How does an antibody grip a surface where greasy side chains lie among long, positively charged ones? This largely helical site on a Leuconostoc phage tail tube assembly chaperone mixes tryptophan, valine and leucine with lysine and arginine, so a binder must cover nonpolar surface without stranding charges away from water.

Target: MSVKIMSVKINVAKELGIKKAIEVEPTNKVVRNTWKFQKTQVKMSINQATRGDSEEAIEEMLDSMLATQDETISYVTDTLRLTSAQAKKIDDMTFNETVDLANKISAKILGIETVEATEEEVGLEA

Starting antibody Fv: VH: QVQLVQSGAEVKKPGASVKVSCKAFGYTFTKGFIHWVRQAPGQGLEWVGWILVKVGVTNYAQKFQGRVTMTRDTSISTAYMELSRLRSDDTAVYYCARMASPGHPLDIWGQGTMVTVSS VL: DIQMTQSPSSVSASVGDRVTIACRASESVFIFVNWYQQRPGKAPQLLIYAASTLQSGVPSRFSGSGSGTDFTLTINSLQPEDFATYYCQQDYDPDGTFGGGTKLEIK

This is the structural model for those sequences.
Amino acid sequence: MSVKIMSVKINVAKELGIKKAIEVEPTNKVVRNTWKFQKTQVKMSINQATRGDSEEAIEEMLDSMLATQDETISYVTDTLRLTSAQAKKIDDMTFNETVDLANKISAKILGIETVEATEEEVGLEA
Amino acid sequence: QVQLVQSGAEVKKPGASVKVSCKAFGYTFTKGFIHWVRQAPGQGLEWVGWILVKVGVTNYAQKFQGRVTMTRDTSISTAYMELSRLRSDDTAVYYCARMASPGHPLDIWGQGTMVTVSS
Amino acid sequence: DIQMTQSPSSVSASVGDRVTIACRASESVFIFVNWYQQRPGKAPQLLIYAASTLQSGVPSRFSGSGSGTDFTLTINSLQPEDFATYYCQQDYDPDGTFGGGTKLEIK
């Protein structure tokens, strides 16, 4: 059992219009869900790189993409503990935008440095 | 150069505890996980658990639940595994290993720490 | 826990031989199987990850294949330095279980 667990602050003003950063407690459930999301991303990357061109392979790829979209939305909604109103804003996002948000969340939880943390991220909320 | 350097060999009596350290060099210690894996003499590799370094969350194999504690000190880039209530079948080499992210393998291993439990 | 069953437990072969080692998962792990080489007295070293991807610096005589539950490691044209024990590991779920190992002895 870890002696100390620190909250992770996640800025989603750009994506969801929520001005104040959301604090996420990285509970065991949050870390396990982040693990699952990362595995899903690896699966998609490999499937896209190695897929065949048969009708069956294309259908499997499309089914996988739909399942990935649902899993990605659920990961974002559950991890940030969004209200129904907040979660509805994801409906206005493209799939790629939703994946980008999920990647930002997972990177913060895992301690991975993001390349998009450029100018003014610290200063914008002051 | 990326490496993990572990503390030296330990000899313990049954019922004691041991704390093994694992110091990281050449990469950002707070990125990813440190796993602990043990190997009894002449036996295979046995996964003990991991710690997500940035936030301190742990996951232990059921066999070790209640006897193992994994911690870290990010100020000195060091992970720790403490095993309590030692018994003779805990005699093993204990390895730490890095996993950069879920879906990535254990790509960097420490040299191992021999822990001997004898009466 | 996902059980990893590795076979054979040992194999004896000559330099130049082709050796194949099998690993079976108790449930599907997709492609999340890694292979490690452990030389006597040394820590394990990563050979292959994601079932078939060679780690940087690993000779091309090593290859991996499989998905789902059945995985193989193949060494083509065995060399004297390949004398070691080989382990598979699943990392599909968080507990990261290992196979029992295969000791490769050079005859």

All structures and binding outcomes here are computed predictions, not assay results. Numbering is sequential along each chain and follows no antibody scheme. Binder residues carry VH or VL, and all others belong to the target. Each design is made from the baseline, the best design so far.

## VH T58V

How does VH T58V fare against the baseline? About equally, by prediction. Threonine and valine are similar in size, and both only graze Asn28 from CDR-H2, so the hydroxyl seems dispensable. The edit is not kept.

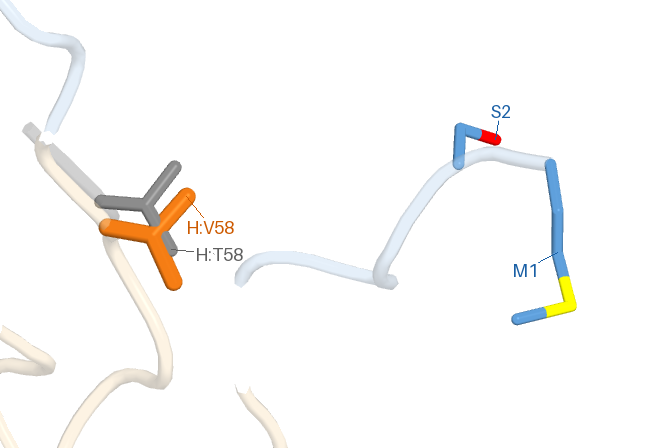
VH T58V with target Met1 and Ser2, the old side chain gray, the new one orange and target residues blue. Here and below, any dashes link polar atoms that lie close in one sampled model; a bond that most other predictions lack is treated as absent in the text.

## VL P94S

Should VL P94S bind worse than the baseline? Yes, it is predicted to, and it is dropped. The CDR-L3 proline rests against Trp35, while the serine variant has no reliable pose. A small polar side chain may cover that ring poorly.

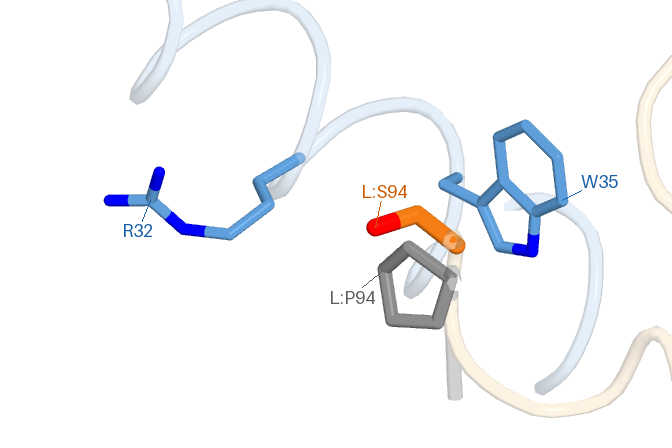
VL P94S with target Arg32 and Trp35.

## VL P94I

Would VL P94I help or hurt? Neither, in the model, so proline stays. Isoleucine keeps the Trp35 contact and also meets Arg32. Set beside serine, this suggests a preference for nonpolar side chains here.

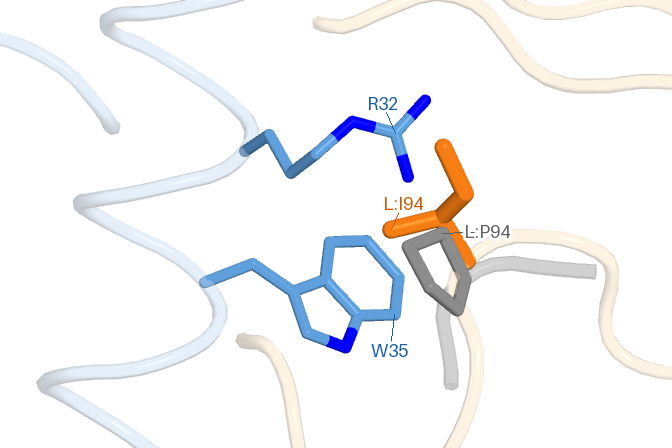
VL P94I with target Arg32 and Trp35.

## VH L52Y

How does VH L52Y change binding? It erodes predicted binding and is discarded. The CDR-H2 leucine fits against Val31 and Leu110. The variant cannot be placed confidently, but tyrosine may be too bulky or polar for that spot.

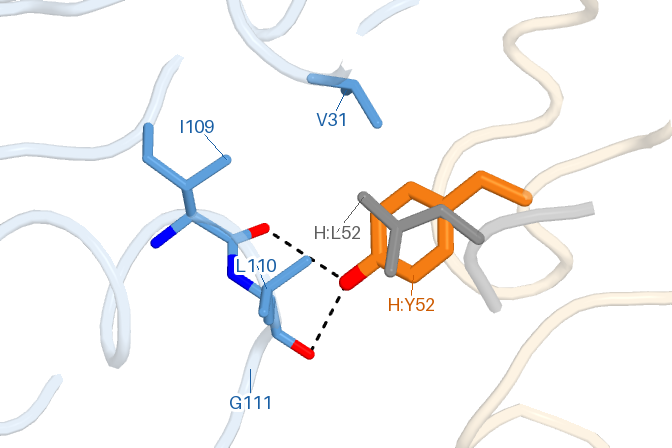
VH L52Y with target Val31, Ile109, Leu110 and Gly111.

## VL D91I/D93P

Which binds more tightly, VL D91I/D93P or the baseline? The baseline is predicted to, and it stands. Both CDR-L3 aspartates only brush Trp35, and the variant's pose is uncertain. The loop may change shape, though neither edit can be blamed alone.

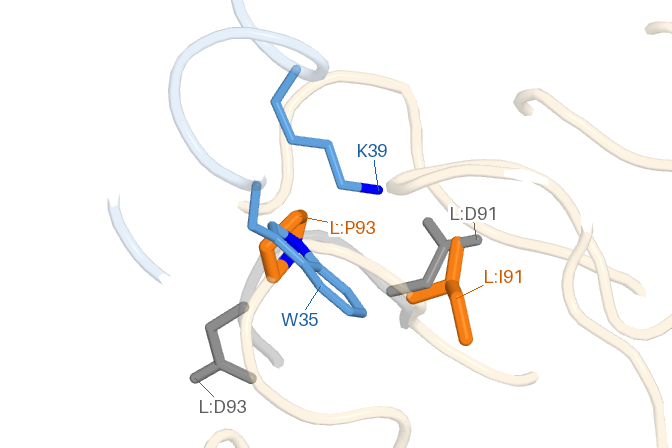
VL D91I/D93P laid onto the earlier design's pose, with target Trp35 and Lys39.

## VL F30V/D91E

How does VL F30V/D91E fare? Its computed binding is about equal, and neither edit is kept. Valine in CDR-L1 meets Lys43 as phenylalanine does, and glutamate preserves both the charge and the faint Trp35 contact. Elsewhere, the salt bridge from VH Lys31 to Glu113 disappears without evident cost.

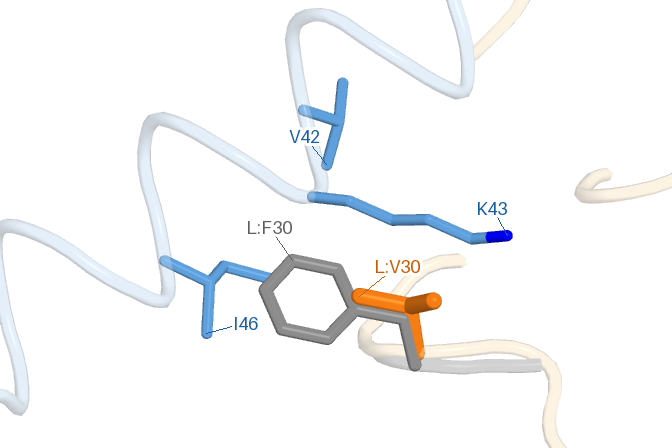
VL F30V with target Val42, Lys43 and Ile46, the old binder laid onto the new pose.

## VH K31L

Should VH K31L weaken binding? Yes, according to the prediction, so lysine stays. This CDR-H1 residue lies against Glu113 and forms a salt bridge that leucine cannot make, and the variant has no dependable pose. Yet the previous design loses that bridge harmlessly, so it may not be the whole explanation.

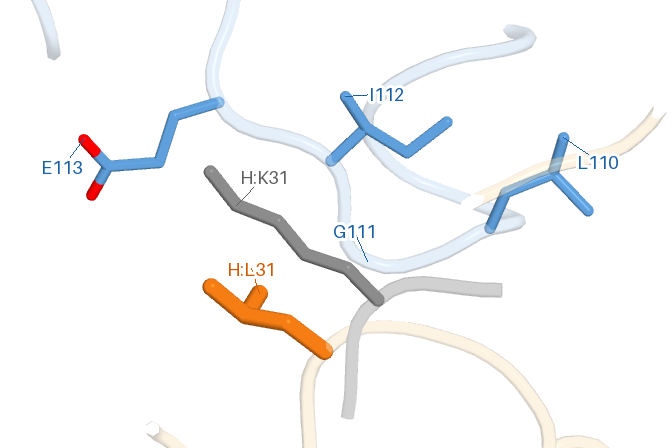
VH K31L with target Leu110, Gly111, Ile112 and Glu113.

## VH T58I/VL F32Y

Would VH T58I/VL F32Y help or hurt? The pair is expected to hurt and is set aside. In the baseline, VH Thr58 grazes Asn28, while VL Phe32 in CDR-L1 presses on Lys39 and Val42. An added hydroxyl might fit badly there, but with two edits and no trustworthy pose, the cause stays open.

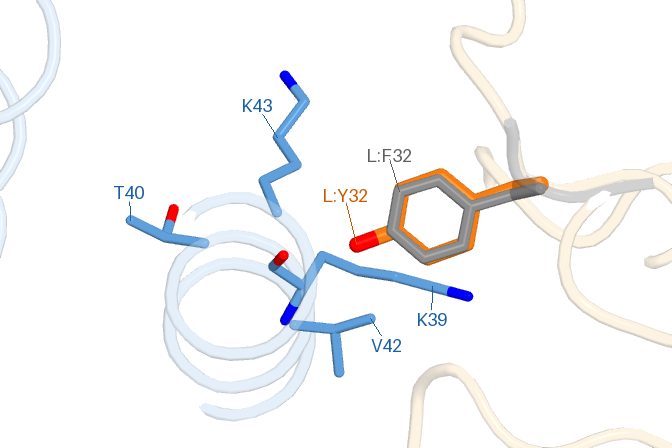
VL F32Y laid onto the earlier design's pose, with target Lys39, Thr40, Val42 and Lys43.

## VL D93W

What does VL D93W do to binding? It weakens modelled binding and is dropped. The aspartate hardly reaches Trp35 and the variant's placement is unclear, so contacts do not explain the loss.

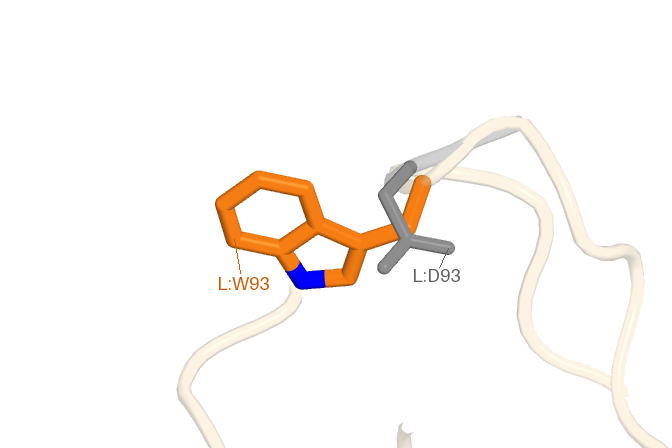
VL D93W, with no target residue close enough to draw.

## VH V55R

Which binds more tightly, VH V55R or the baseline? The variant, by a large predicted margin, and it becomes the baseline. Arginine keeps valine's contact from CDR-H2 to Pro26 and adds hydrogen bonds to the backbone of Lys108 and Ile109. Its long side chain probably anchors the loop on carbonyls at a helix end. Elsewhere, VH Phe33 gains contact with Val31, and backbone hydrogen bonds link VH Thr58 to Asn28 and VL Asp91 to Trp35.

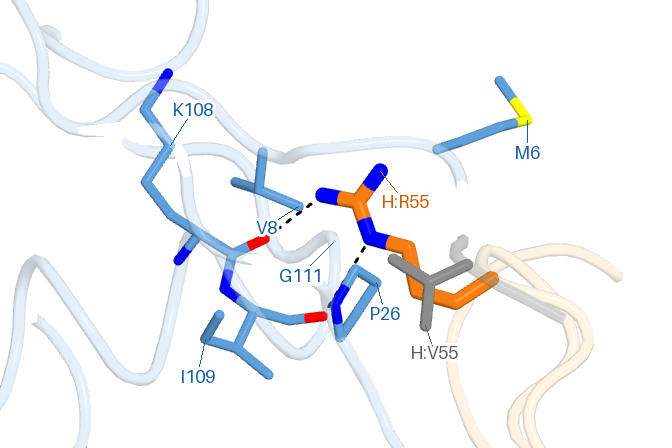
VH V55R with target Met6, Val8, Pro26, Lys108, Ile109 and Gly111.

## VH L52Y with VH Arg55

How does VH L52Y fare against this new baseline? Far worse, by prediction, so leucine stays against Val31 and Leu110. Again no reliable pose emerges, and the nearby arginine apparently does nothing to accommodate tyrosine.

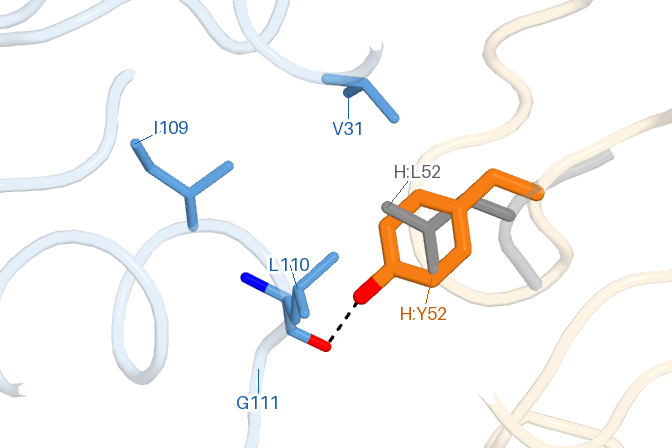
VH L52Y with target Val31, Ile109, Leu110 and Gly111.

## VL Y92R/G96L

Should VL Y92R/G96L bind worse than the baseline? No, it is predicted to bind far better, and both CDR-L3 edits carry forward. VL Tyr92 leans on Lys39 and makes a backbone hydrogen bond to Trp35, whereas arginine only skims both. VL Phe32 also loses a contact with Lys43. Leucine, however, settles against Trp35, where glycine has no steady contact. Covering that ring plausibly outweighs the losses, though neither edit is tested alone.

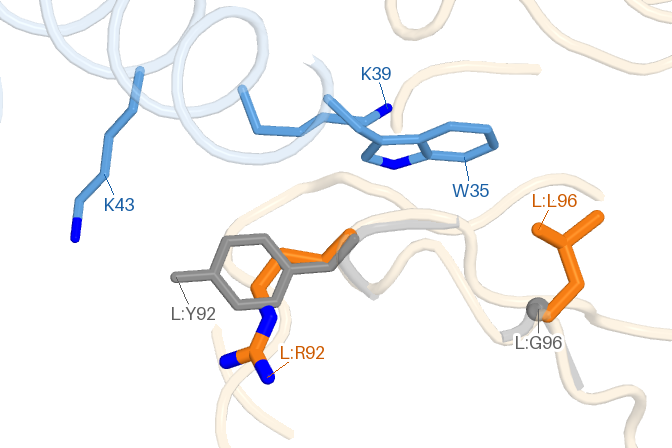
VL Y92R/G96L with target Trp35, Lys39 and Lys43.

## VH G103V

Would VH G103V help or hurt? It helps predicted binding and joins the baseline. The CDR-H3 glycine scarcely reaches Lys39, while valine sits against Gln38 and Val42. Its branched side chain probably fills spare room along the helix.

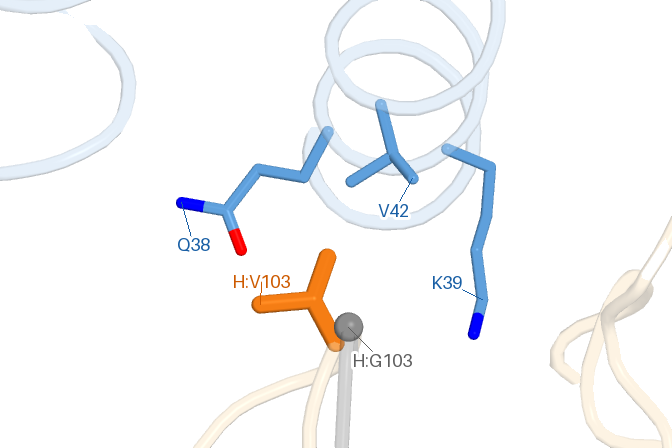
VH G103V with target Gln38, Lys39 and Val42.

## VL R92E

How does VL R92E change binding? It leaves computed binding about as it is, so arginine stays. Glutamate trades faint contacts with Trp35 and Lys39 for a salt bridge to Lys43. Such a pair may gain little over being surrounded by water.

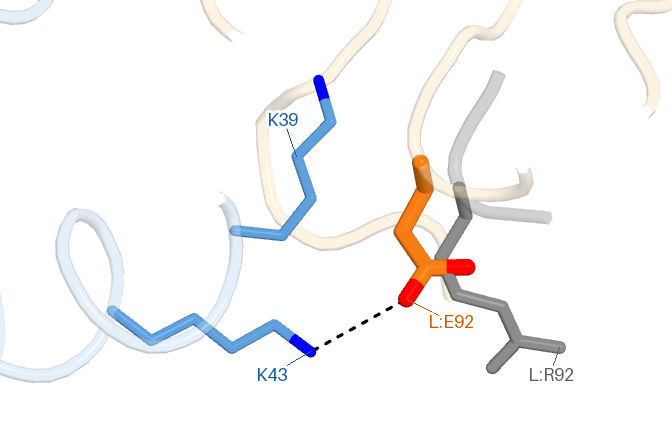
VL R92E with target Lys39 and Lys43.

## VL R92D

Which binds more tightly, VL R92D or the baseline? Neither; they look equivalent in the model, and the baseline stands. Aspartate skims Trp35 and Lys39 as arginine does, again suggesting that the sign of the charge matters little here.

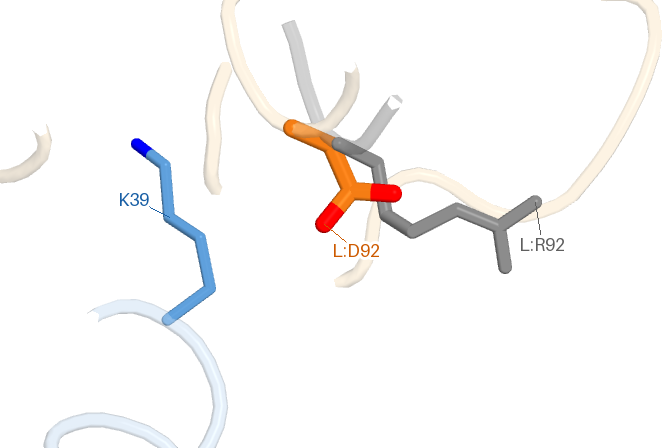
VL R92D with target Lys39.

## VL D95W

How does VL D95W fare? About equally in predicted binding, so it is not kept. In CDR-L3, aspartate's salt bridge to Arg32 gives way to tryptophan lying against that residue. VH Lys54 gains contact with Gly111, and VL Arg92 a backbone hydrogen bond to Trp35. Meanwhile VH Asn59 loses its hydrogen bond to Arg32, and VL Pro94 its contact with Lys36. These shifts may cancel.

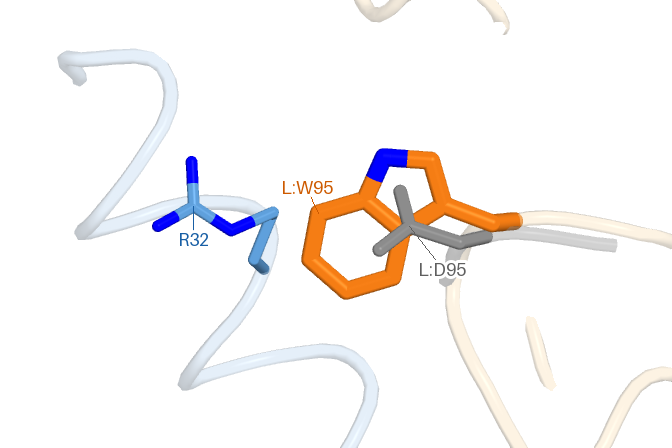
VL D95W with target Arg32.

## VH H35V

Should VH H35V bind worse than the baseline? No, about the same by prediction, and histidine stays. Valine gives up a marginal CDR-H1 contact with Trp35, while VH Arg55 picks up Val8. Neither change appears important.

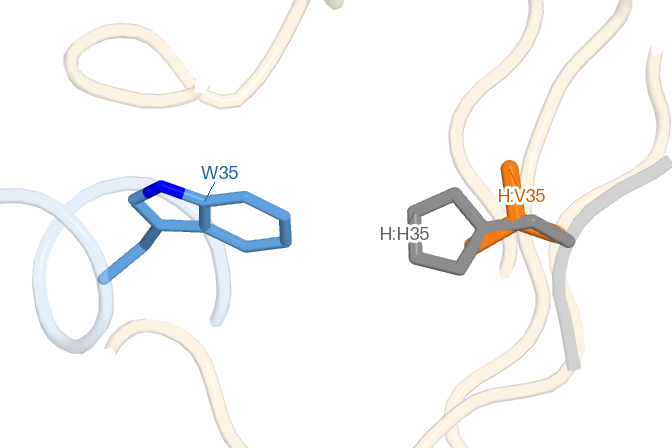
VH H35V with target Trp35.

## The best design

Which design comes out on top? The one carrying VH V55R/G103V and VL Y92R/G96L. It has a confidently modelled interface and is predicted to bind far better than the start.

Final sequence: VH: QVQLVQSGAEVKKPGASVKVSCKAFGYTFTKGFIHWVRQAPGQGLEWVGWILVKRGVTNYAQKFQGRVTMTRDTSISTAYMELSRLRSDDTAVYYCARMASPVHPLDIWGQGTMVTVSS VL: DIQMTQSPSSVSASVGDRVTIACRASESVFIFVNWYQQRPGKAPQLLIYAASTLQSGVPSRFSGSGSGTDFTLTINSLQPEDFATYYCQQDRDPDLTFGGGTKLEIK

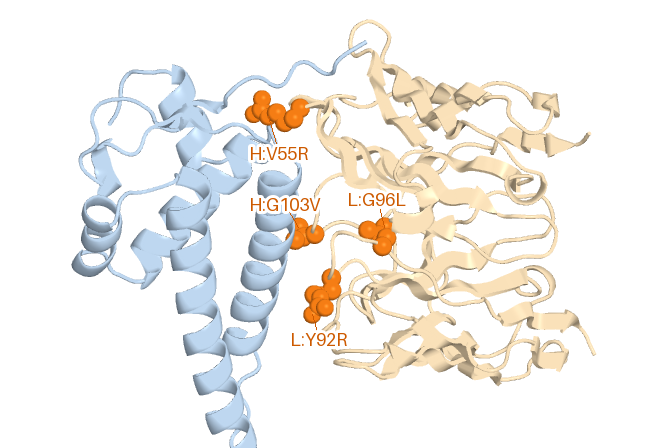
The whole final complex, target pale blue and binder pale orange, with side chains that differ from the start as orange spheres.

## What does this target want from a binder?

The predictions favor nonpolar cover around Trp35, supplied by VH Phe33, VH Trp50, VH Met99, VH Pro102, VL Pro94 and VL Leu96. They favor leucine at VH 52 against Val31 and Leu110, and valine at VH 103 against Gln38 and Val42. Hydrophobic CDR-L1 side chains extend this cover to Ile46.

Among polar contacts, they favor arginine at VH 55, reaching the backbone of Lys108 and Ile109. VL Asp91 and VL Asp95 pair with Lys39 and Arg32, although tryptophan serves about as well at VL 95, and a salt bridge from VL 92 brings no clear gain.

They disfavor tyrosine at VH 52, serine at VL 94, leucine at VH 31 and tryptophan at VL 93, along with the pairs VL D91I/D93P and VH T58I/VL F32Y.